# Designing a minibinder for a CsbD-like protein

The target is a CsbD-like domain-containing protein from Actinomycetes.

Target sequence: MSDASDKLKHRAEEAVGAAKEKTGAATGNERLEQEGRADQAESQAKQTADQAKDKLKEGVDRVKGAFKR

Starting binder sequence: MSKEEKKIKKLKEKYAKNLLKFAKLVLKNVPLFSEKEADRFQDMFDEQFEEIFSIIDEVKDPEDFLKKMDERQESFDEMVDYVKKIKKKNS

Here is the predicted structure of the unmutated complex.
Amino acid sequence: MSDASDKLKHRAEEAVGAAKEKTGAATGNERLEQEGRADQAESQAKQTADQAKDKLKEGVDRVKGAFKR
Amino acid sequence: MSKEEKKIKKLKEKYAKNLLKFAKLVLKNVPLFSEKEADRFQDMFDEQFEEIFSIIDEVKDPEDFLKKMDERQESFDEMVDYVKKIKKKNS
């Protein structure tokens, strides 16, 4: 799965969680609401990992450039 | 619960369920997106969901809610059509 596809997947997972949370709140379904909150937290952790991967890649590229000189 | 309070609660339920359905559709079809398609769609997706969730959270007047959702309908439909196009080309 491509890098952009992974990011879209994690954003879609977060949207699913948010929609569950709001559906639960509107219907008084506390279990669905809590499930939605848990889904959002998991998805946000994955998005944080996505950002960390981007920063690590930038750091490696910077080191390679310094070595060539 | 007042008649208006019941109305806004039902509207929020309806629209939240519709968003859940569409978000699940997007998630299921992520493997069909090319990298370029996924990148372009993500901006569209984030913008629409952020705006619609804000309306669901904040608006208490049923008529205002319906007006705001109607104002978003064209942009939301474009997003749906984008997913349909991706599914069609992979059928």
């Amino acid at each position: 799965m491509s890098d952009a596809s992974d990011k879209l997947k994690h954003r879609a997972e977060e949207a699913v969680g948010a929609a569950k949370e709001k559906t639960g709140a509107a219907t008084g379904n506390e279990r669905l609401e809590q499930e939605g909150r848990a889904d959002q937290a998991e998805s946000q952790a994955k998005q944080t990992a996505d950002q960390a991967k981007d920063k690590l890649k930038e750091g490696v590229d910077r080191v390679k450039g310094a070595f060539k000189r | 619960m007042s008649k208006e309070e019941k109305k806004i609660k039902k509207l929020k339920e309806k629209y939240a369920k519709n968003l859940l359905k569409f978000a699940k559709l997007v998630l299921k079809n992520v493997p069909l997106f090319s990298e370029k398609e996924a990148d372009r769609f993500q901006d569209m997706f984030d913008e629409q969901f952020e705006e619609i969730f804000s309306i669901i959270d904040e608006v208490k007047d049923p008529e205002d809610f319906l007006k705001k959702m109607d104002e978003r309908q064209e942009s939301f439909d474009e997003m749906v059509d984008y997913v349909k196009k991706i599914k069609k080309k992979n059928s």

All structures and binding effects described here are computational predictions, not experimental measurements.

## Round 1

The binder receives three mutations: E to M at position 13, L to I at position 20 and A to W at position 23. Predicted binding is greatly reduced, so the starting design is kept.

All three lie in the binder's first helix. L20 rests against target V16, A19 and K20, whereas I20 reaches only A19. W23 puts a large ring where alanine met target A15 and V16, and M13 adds a contact with target T23. Lost packing at position 20 and crowding at 23 are plausible causes, but their effects cannot be separated here.

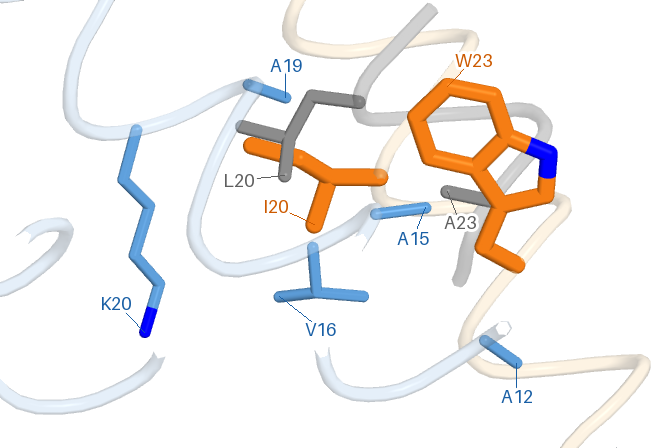
L to I at position 20 and A to W at position 23, with old side chains gray, new ones orange and target A12, A15, V16, A19 and K20 blue. The close-ups each come from a single predicted structure, whose polar contacts are dashed; the discussion ignores those that don't recur across predictions.

## Round 2

Mutating D to S at position 46 leaves predicted binding essentially unchanged, and the mutation is not adopted. In the binder's second helix, D46 forms a salt bridge with target R11. Serine makes a hydrogen bond instead, which suggests that a neutral polar partner can serve this arginine about as well as a charged one.

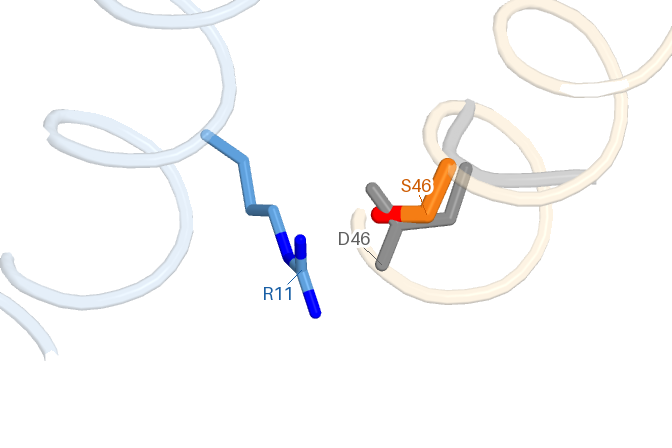
D to S at position 46, beside target R11.

## Round 3

This round combines V to A at position 30, Q to S at position 42 and S to N at position 91. Predicted binding is reduced, and the starting design stays.

The binder shifts on the target. Its A30 still meets target L8 and K9 and makes a backbone hydrogen bond to S5, while binder S42 keeps target R11 but loses K7. Position 91 has no stable contact in either form. Shortening two interface side chains probably loosens the fit.

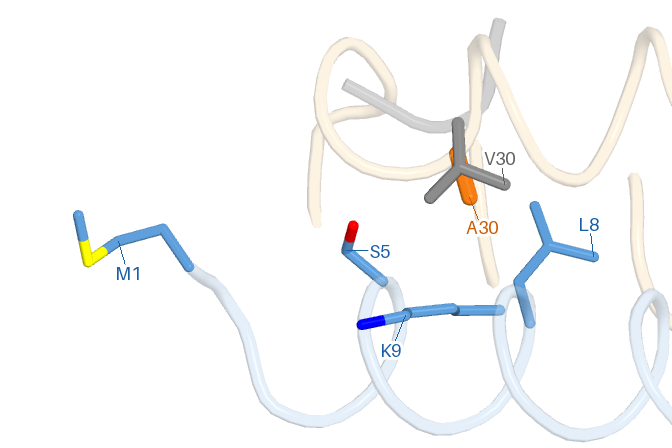
V to A at position 30, with target M1, S5, L8 and K9.

## Round 4

With D to V at position 57, predicted binding is reduced, so aspartate is retained. D57, in the binder's second helix, forms a salt bridge with target K22. Valine can touch the lysine but cannot balance its charge, and binder I56 also loses contact with it. The charge pair appears to be useful.

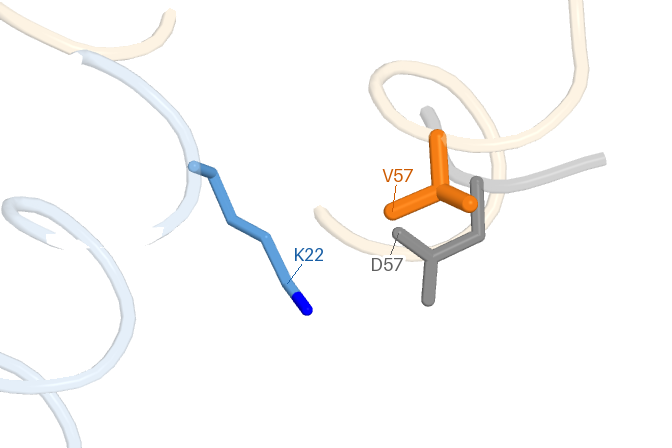
D to V at position 57, beside target K22.

## Round 5

The mutation is L to D at position 25, and predicted binding is about the same. Neither residue at this first-helix site makes lasting contact with the target, which may explain why such a large chemical change is tolerated. The starting sequence remains the best design so far.

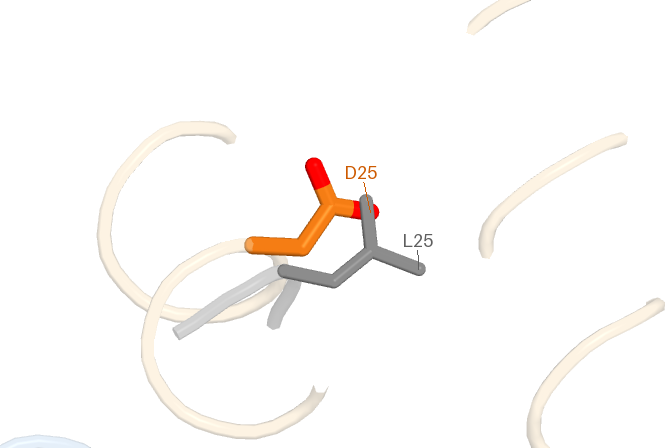
L to D at position 25, with no target residue near enough to draw.

## Round 6

Three mutations enter the second helix: E to K at position 35, Q to M at position 42 and F to M at position 49. Predicted binding is improved, and all three are carried forward.

Binder Q42 touches target K7 and R11, and M42 extends this patch to A4 and L8. Position 35 moves from target S2 to A4, while M49 only grazes target A15. Elsewhere, binder V26 gains target A12 and binder K24 loosens from target V16. A flexible, nonpolar methionine at 42 seems suited to the leucine and the hydrocarbon stems of the charged residues, although no single mutation can be credited.

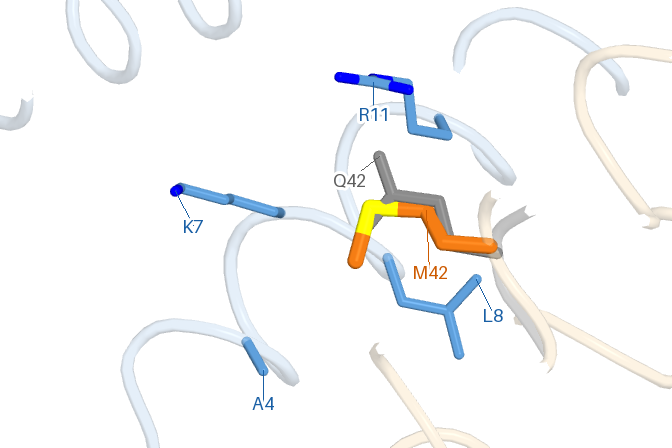
Q to M at position 42, among target A4, K7, L8 and R11.

## Round 7

Changing D to E at position 61 makes no appreciable difference to predicted binding. This binder loop residue keeps its charge and does not engage the target before or after. The round 6 design stands.

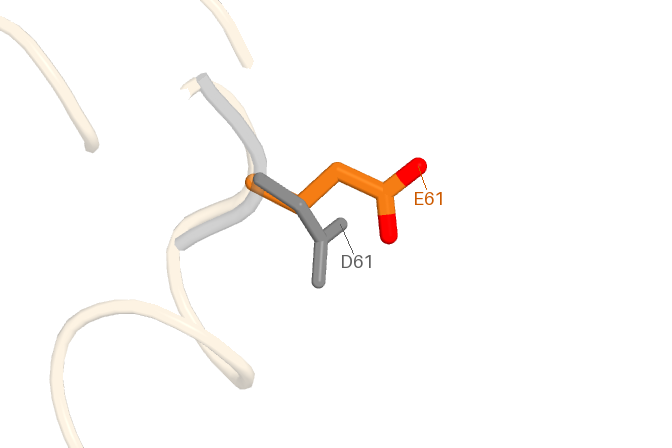
D to E at position 61, with no target residue within drawing range.

## Round 8

The mutations are K to L at position 35, F to W at position 45 and I to R at position 56. Predicted binding is sharply reduced, and none is kept.

The variant cannot be placed reliably on the target, so only the old contacts offer clues. Binder F45 fits against target R11, A12 and A15, where tryptophan may be too large. Binder I56 lies against target K22, which an arginine could repel.

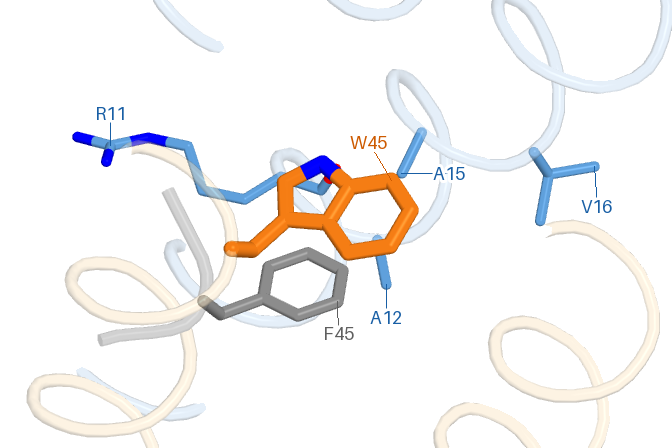
F to W at position 45, overlaid on the earlier pose with target R11, A12, A15 and V16.

## Round 9

After D to A at position 46, predicted binding is reduced, and the mutation is dropped. Alanine still touches target R11, but the salt bridge disappears and no polar contact replaces it. Together with the serine result, this suggests that the arginine benefits from a polar partner on the binder.

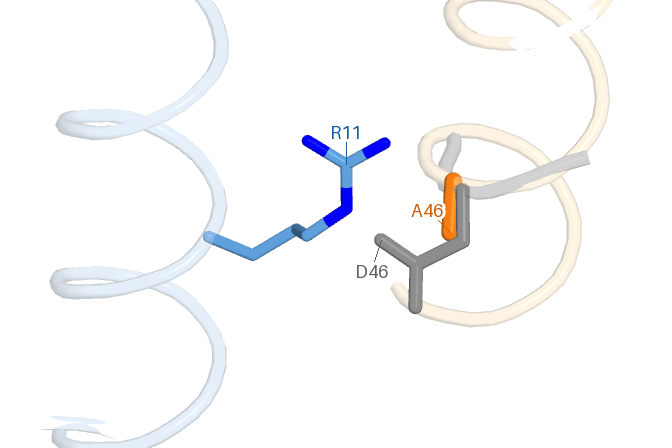
D to A at position 46, next to target R11.

## Round 10

Here D to F at position 39 joins M to F at position 42 and F to I at position 45. Predicted binding is strongly reduced, so the set is discarded.

In a shifted pose, binder F39 reaches target L8 and R11, and binder F42 trades target A4 and K7 for A12. Binder I45 only brushes target A15, and binder L20 loses target V16. The added rings apparently fail to make up for the packing that is disturbed.

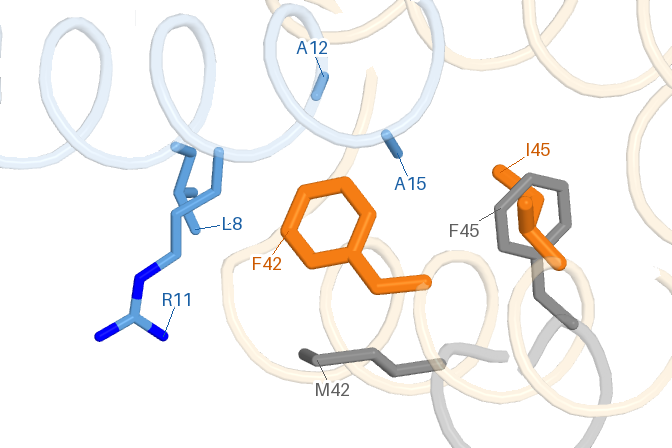
M to F at position 42 and F to I at position 45, with the old binder overlaid on the new pose near target L8, R11, A12 and A15.

## Round 11

A single mutation, A to I at position 38, greatly reduces predicted binding and is rejected. Binder A38 sits against target A4 and L8. With isoleucine, the binder adopts a different pose in which this residue meets target T48. The original site probably lacks room for a branched side chain.

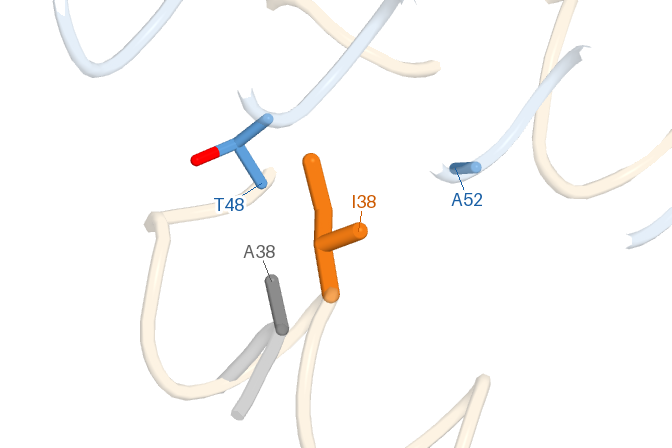
A to I at position 38, with the old binder overlaid on the new pose near target T48 and A52.

## Round 12

This variant carries K to A at position 12, L to P at position 27 and F to I at position 45. Predicted binding is much reduced, and the round 6 design is retained.

No dependable model of the complex emerges. Binder L27 normally covers target K9, A12 and E13, and proline would shrink that surface and could kink the first helix. Losing the binder's F45 ring may add to the damage, whereas its K12 has only a glancing contact with target A26.

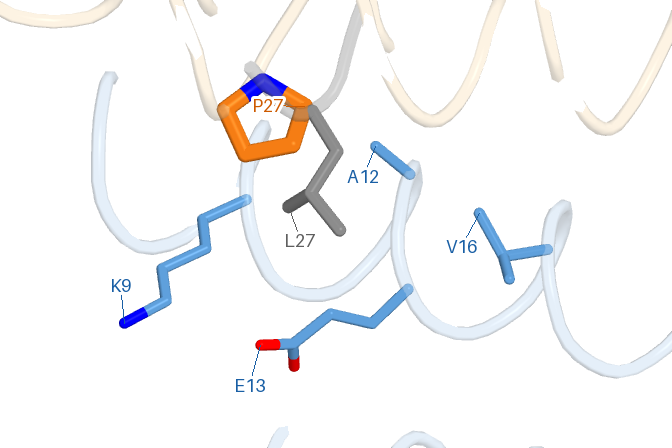
L to P at position 27, overlaid on the earlier pose with target K9, A12, E13 and V16.

## Round 13

Combining K to R at position 24, D to S at position 46 and D to N at position 57 reduces predicted binding severely. None is carried forward.

The variant's placement is uncertain. It lacks the acids that pair with target R11 and K22. Serine at 46 was tolerated alone in the starting design, so the cause may be the change at 57 or the combined loss of charge, though position 24 cannot be excluded.

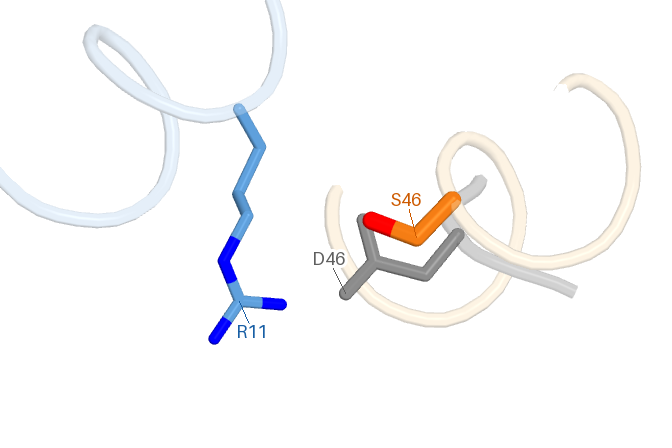
D to S at position 46, overlaid on the earlier pose with target R11.

## Round 14

With L to V at position 20, predicted binding is greatly reduced, and leucine stays. The shorter valine keeps target A19 and K20 but no longer reaches V16. Isoleucine also lost that contact in round 1. Both branch close to the backbone, so leucine's shape and reach seem to matter more than hydrophobicity alone.

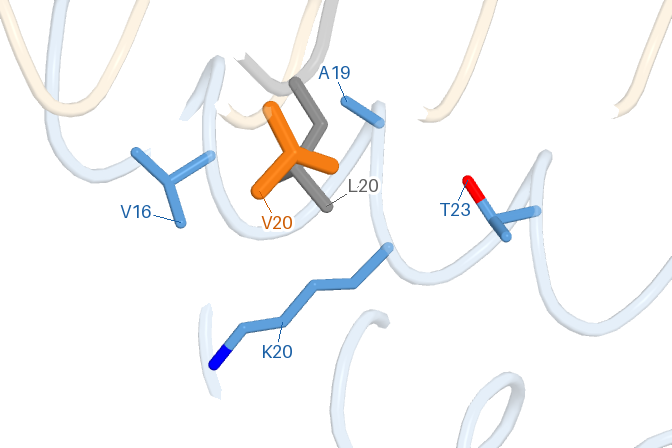
L to V at position 20, with target V16, A19, K20 and T23.

## Round 15

The mutation is D to P at position 46. Predicted binding is improved, making this the best design so far.

Proline rests against target R11, and binder E50, one helical turn along, takes over the salt bridge. Binder F45 gains contact with target L8 as binder A38 loses it. Proline usually strains a helix, but here it may adjust the local geometry so that the arginine has both a nonpolar surface and a charged partner. Alanine brought no such replacement bridge.

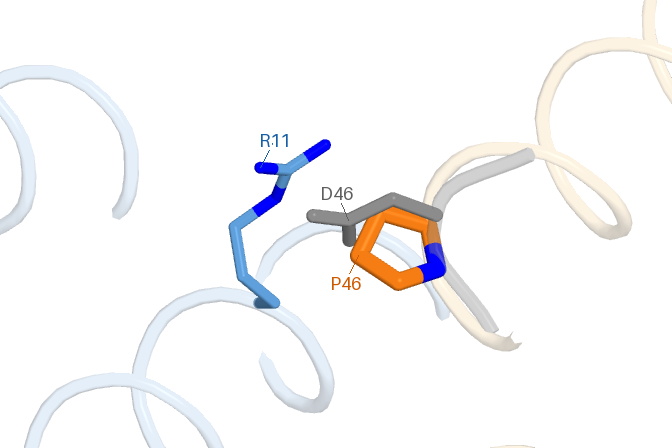
D to P at position 46, beside target R11.

## Round 16

Mutating I to D at position 56 leaves predicted binding greatly reduced, so the round 15 design is kept. Binder I56 lies against target K22. An aspartate might seem a natural partner for lysine, but no reliable pose is found. This site probably needs a nonpolar surface for the lysine's hydrocarbon stem.

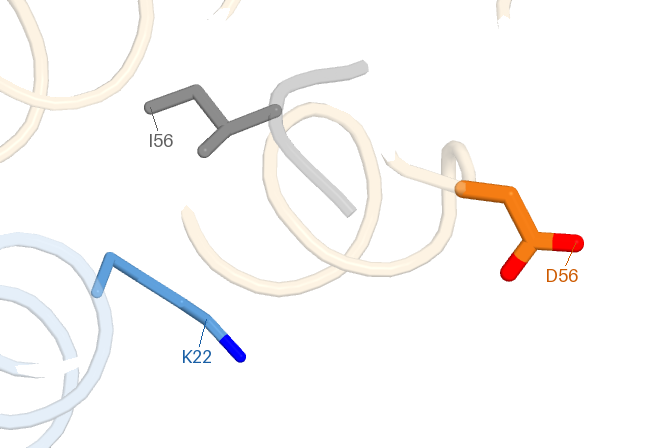
I to D at position 56, overlaid on the earlier pose with target K22.

## Round 17

The binder takes K to Y at position 35, F to W at position 53 and D to E at position 57. Predicted binding is sharply reduced, and all three are set aside.

Binder F53 spans target A15, A18, A19 and K22, but tryptophan retains only A19 and K22. Binder E57 preserves the salt bridge to that lysine while losing its packing, and binder Y35 meets target A4. A poorer fit of the larger ring over the alanines is one possible cause.

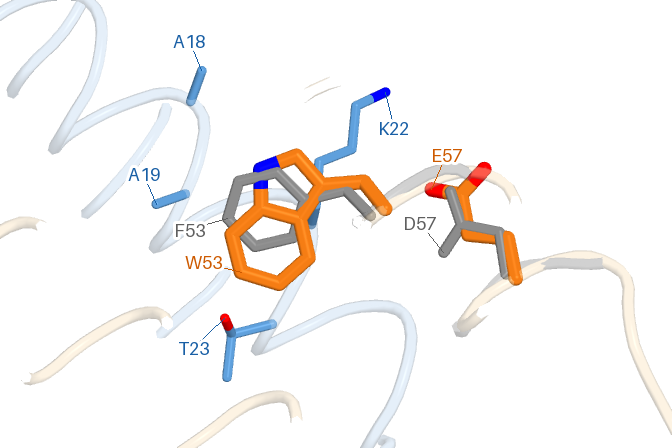
F to W at position 53 and D to E at position 57, with the old binder overlaid on the new pose near target A18, A19, K22 and T23.

## Round 18

This round brings L to Y at position 19, A to P at position 38 and F to V at position 45. Predicted binding is strongly reduced, leaving the best design so far in place.

The complex is too uncertain to show new contacts. Valine is unlikely to span target L8, R11 and A12 as binder F45 does, and proline may distort the second helix near target A4. Binder L19 makes only marginal contact with target A19.

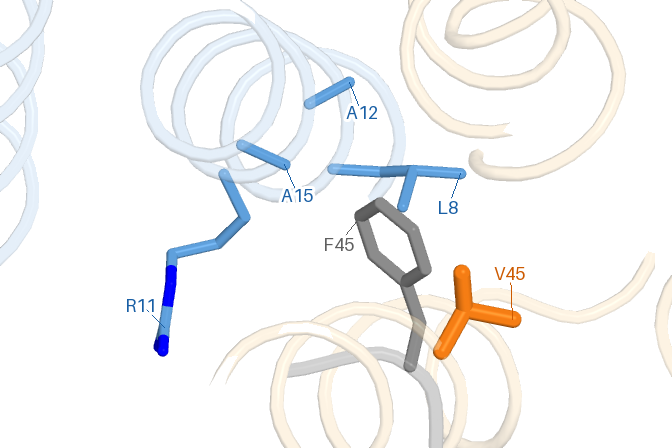
F to V at position 45, overlaid on the earlier pose with target L8, R11, A12 and A15.

## Round 19

The mutations are E to Y at position 13, K to H at position 17 and F to Q at position 53. Predicted binding is reduced, and they are not adopted.

Binder Y13 gains target T23, while binder H17 nearly loses it. Binder Q53 keeps target K22 but leaves A15, A18 and A19, again suggesting that covering these alanines matters.

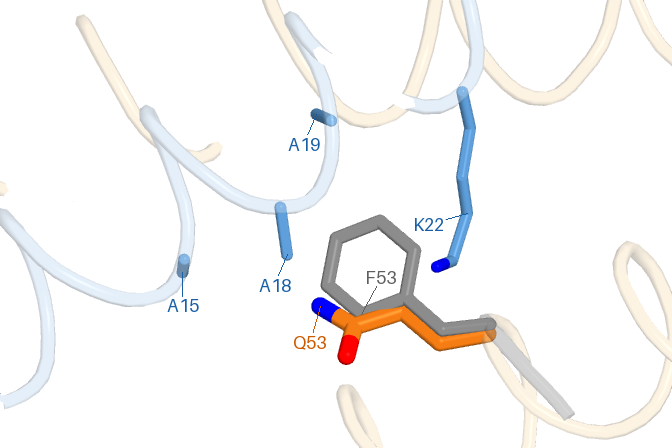
F to Q at position 53, with target A15, A18, A19 and K22.

## The resulting design

The best design overall comes from round 15. It carries E to K at position 35, Q to M at position 42, D to P at position 46 and F to M at position 49. Its predicted binding is improved over the start, and its interface is modelled with confidence.

Final binder sequence: MSKEEKKIKKLKEKYAKNLLKFAKLVLKNVPLFSKKEADRFMDMFPEQMEEIFSIIDEVKDPEDFLKKMDERQESFDEMVDYVKKIKKKNS

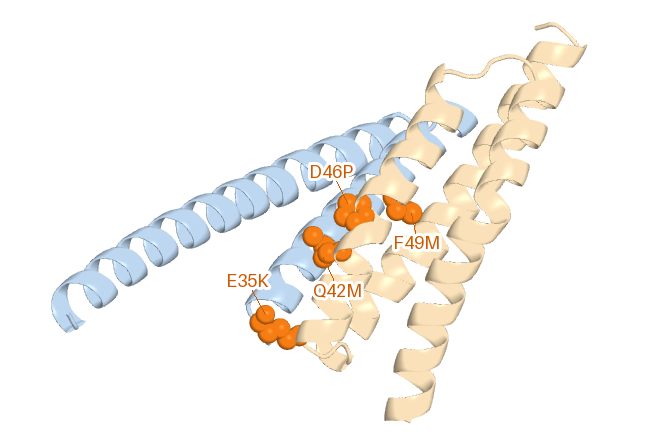
The final complex, with the target pale blue, the binder pale orange and side chains that differ from the start as orange spheres.

## What this target wants from a binder

The predictions favor two helices that lay a closely fitted nonpolar face along the target from A4 to T27. Single mutations support leucine at binder position 20, a small alanine at 38 and a nonpolar residue such as isoleucine at 56. Combined mutations point less directly to binder L27, V30 and M42, and to phenylalanines at 45 and 53 over the target's alanine-rich surface.

Target R11 and K22 each appear to prefer packing along the stem and a polar partner at the tip. Binder P46 and E50 supply these for the arginine, and binder I56 and D57 for the lysine.

The predictions disfavor valine at binder position 20, bulk at 38, charge at 56 and leaving either basic target residue without a polar partner. Every variant that adds a tryptophan or replaces binder F45 also fares much worse, though always alongside other mutations. Proline must be judged site by site, since its benefit at 46 is not seen in variants carrying it at 27 or 38.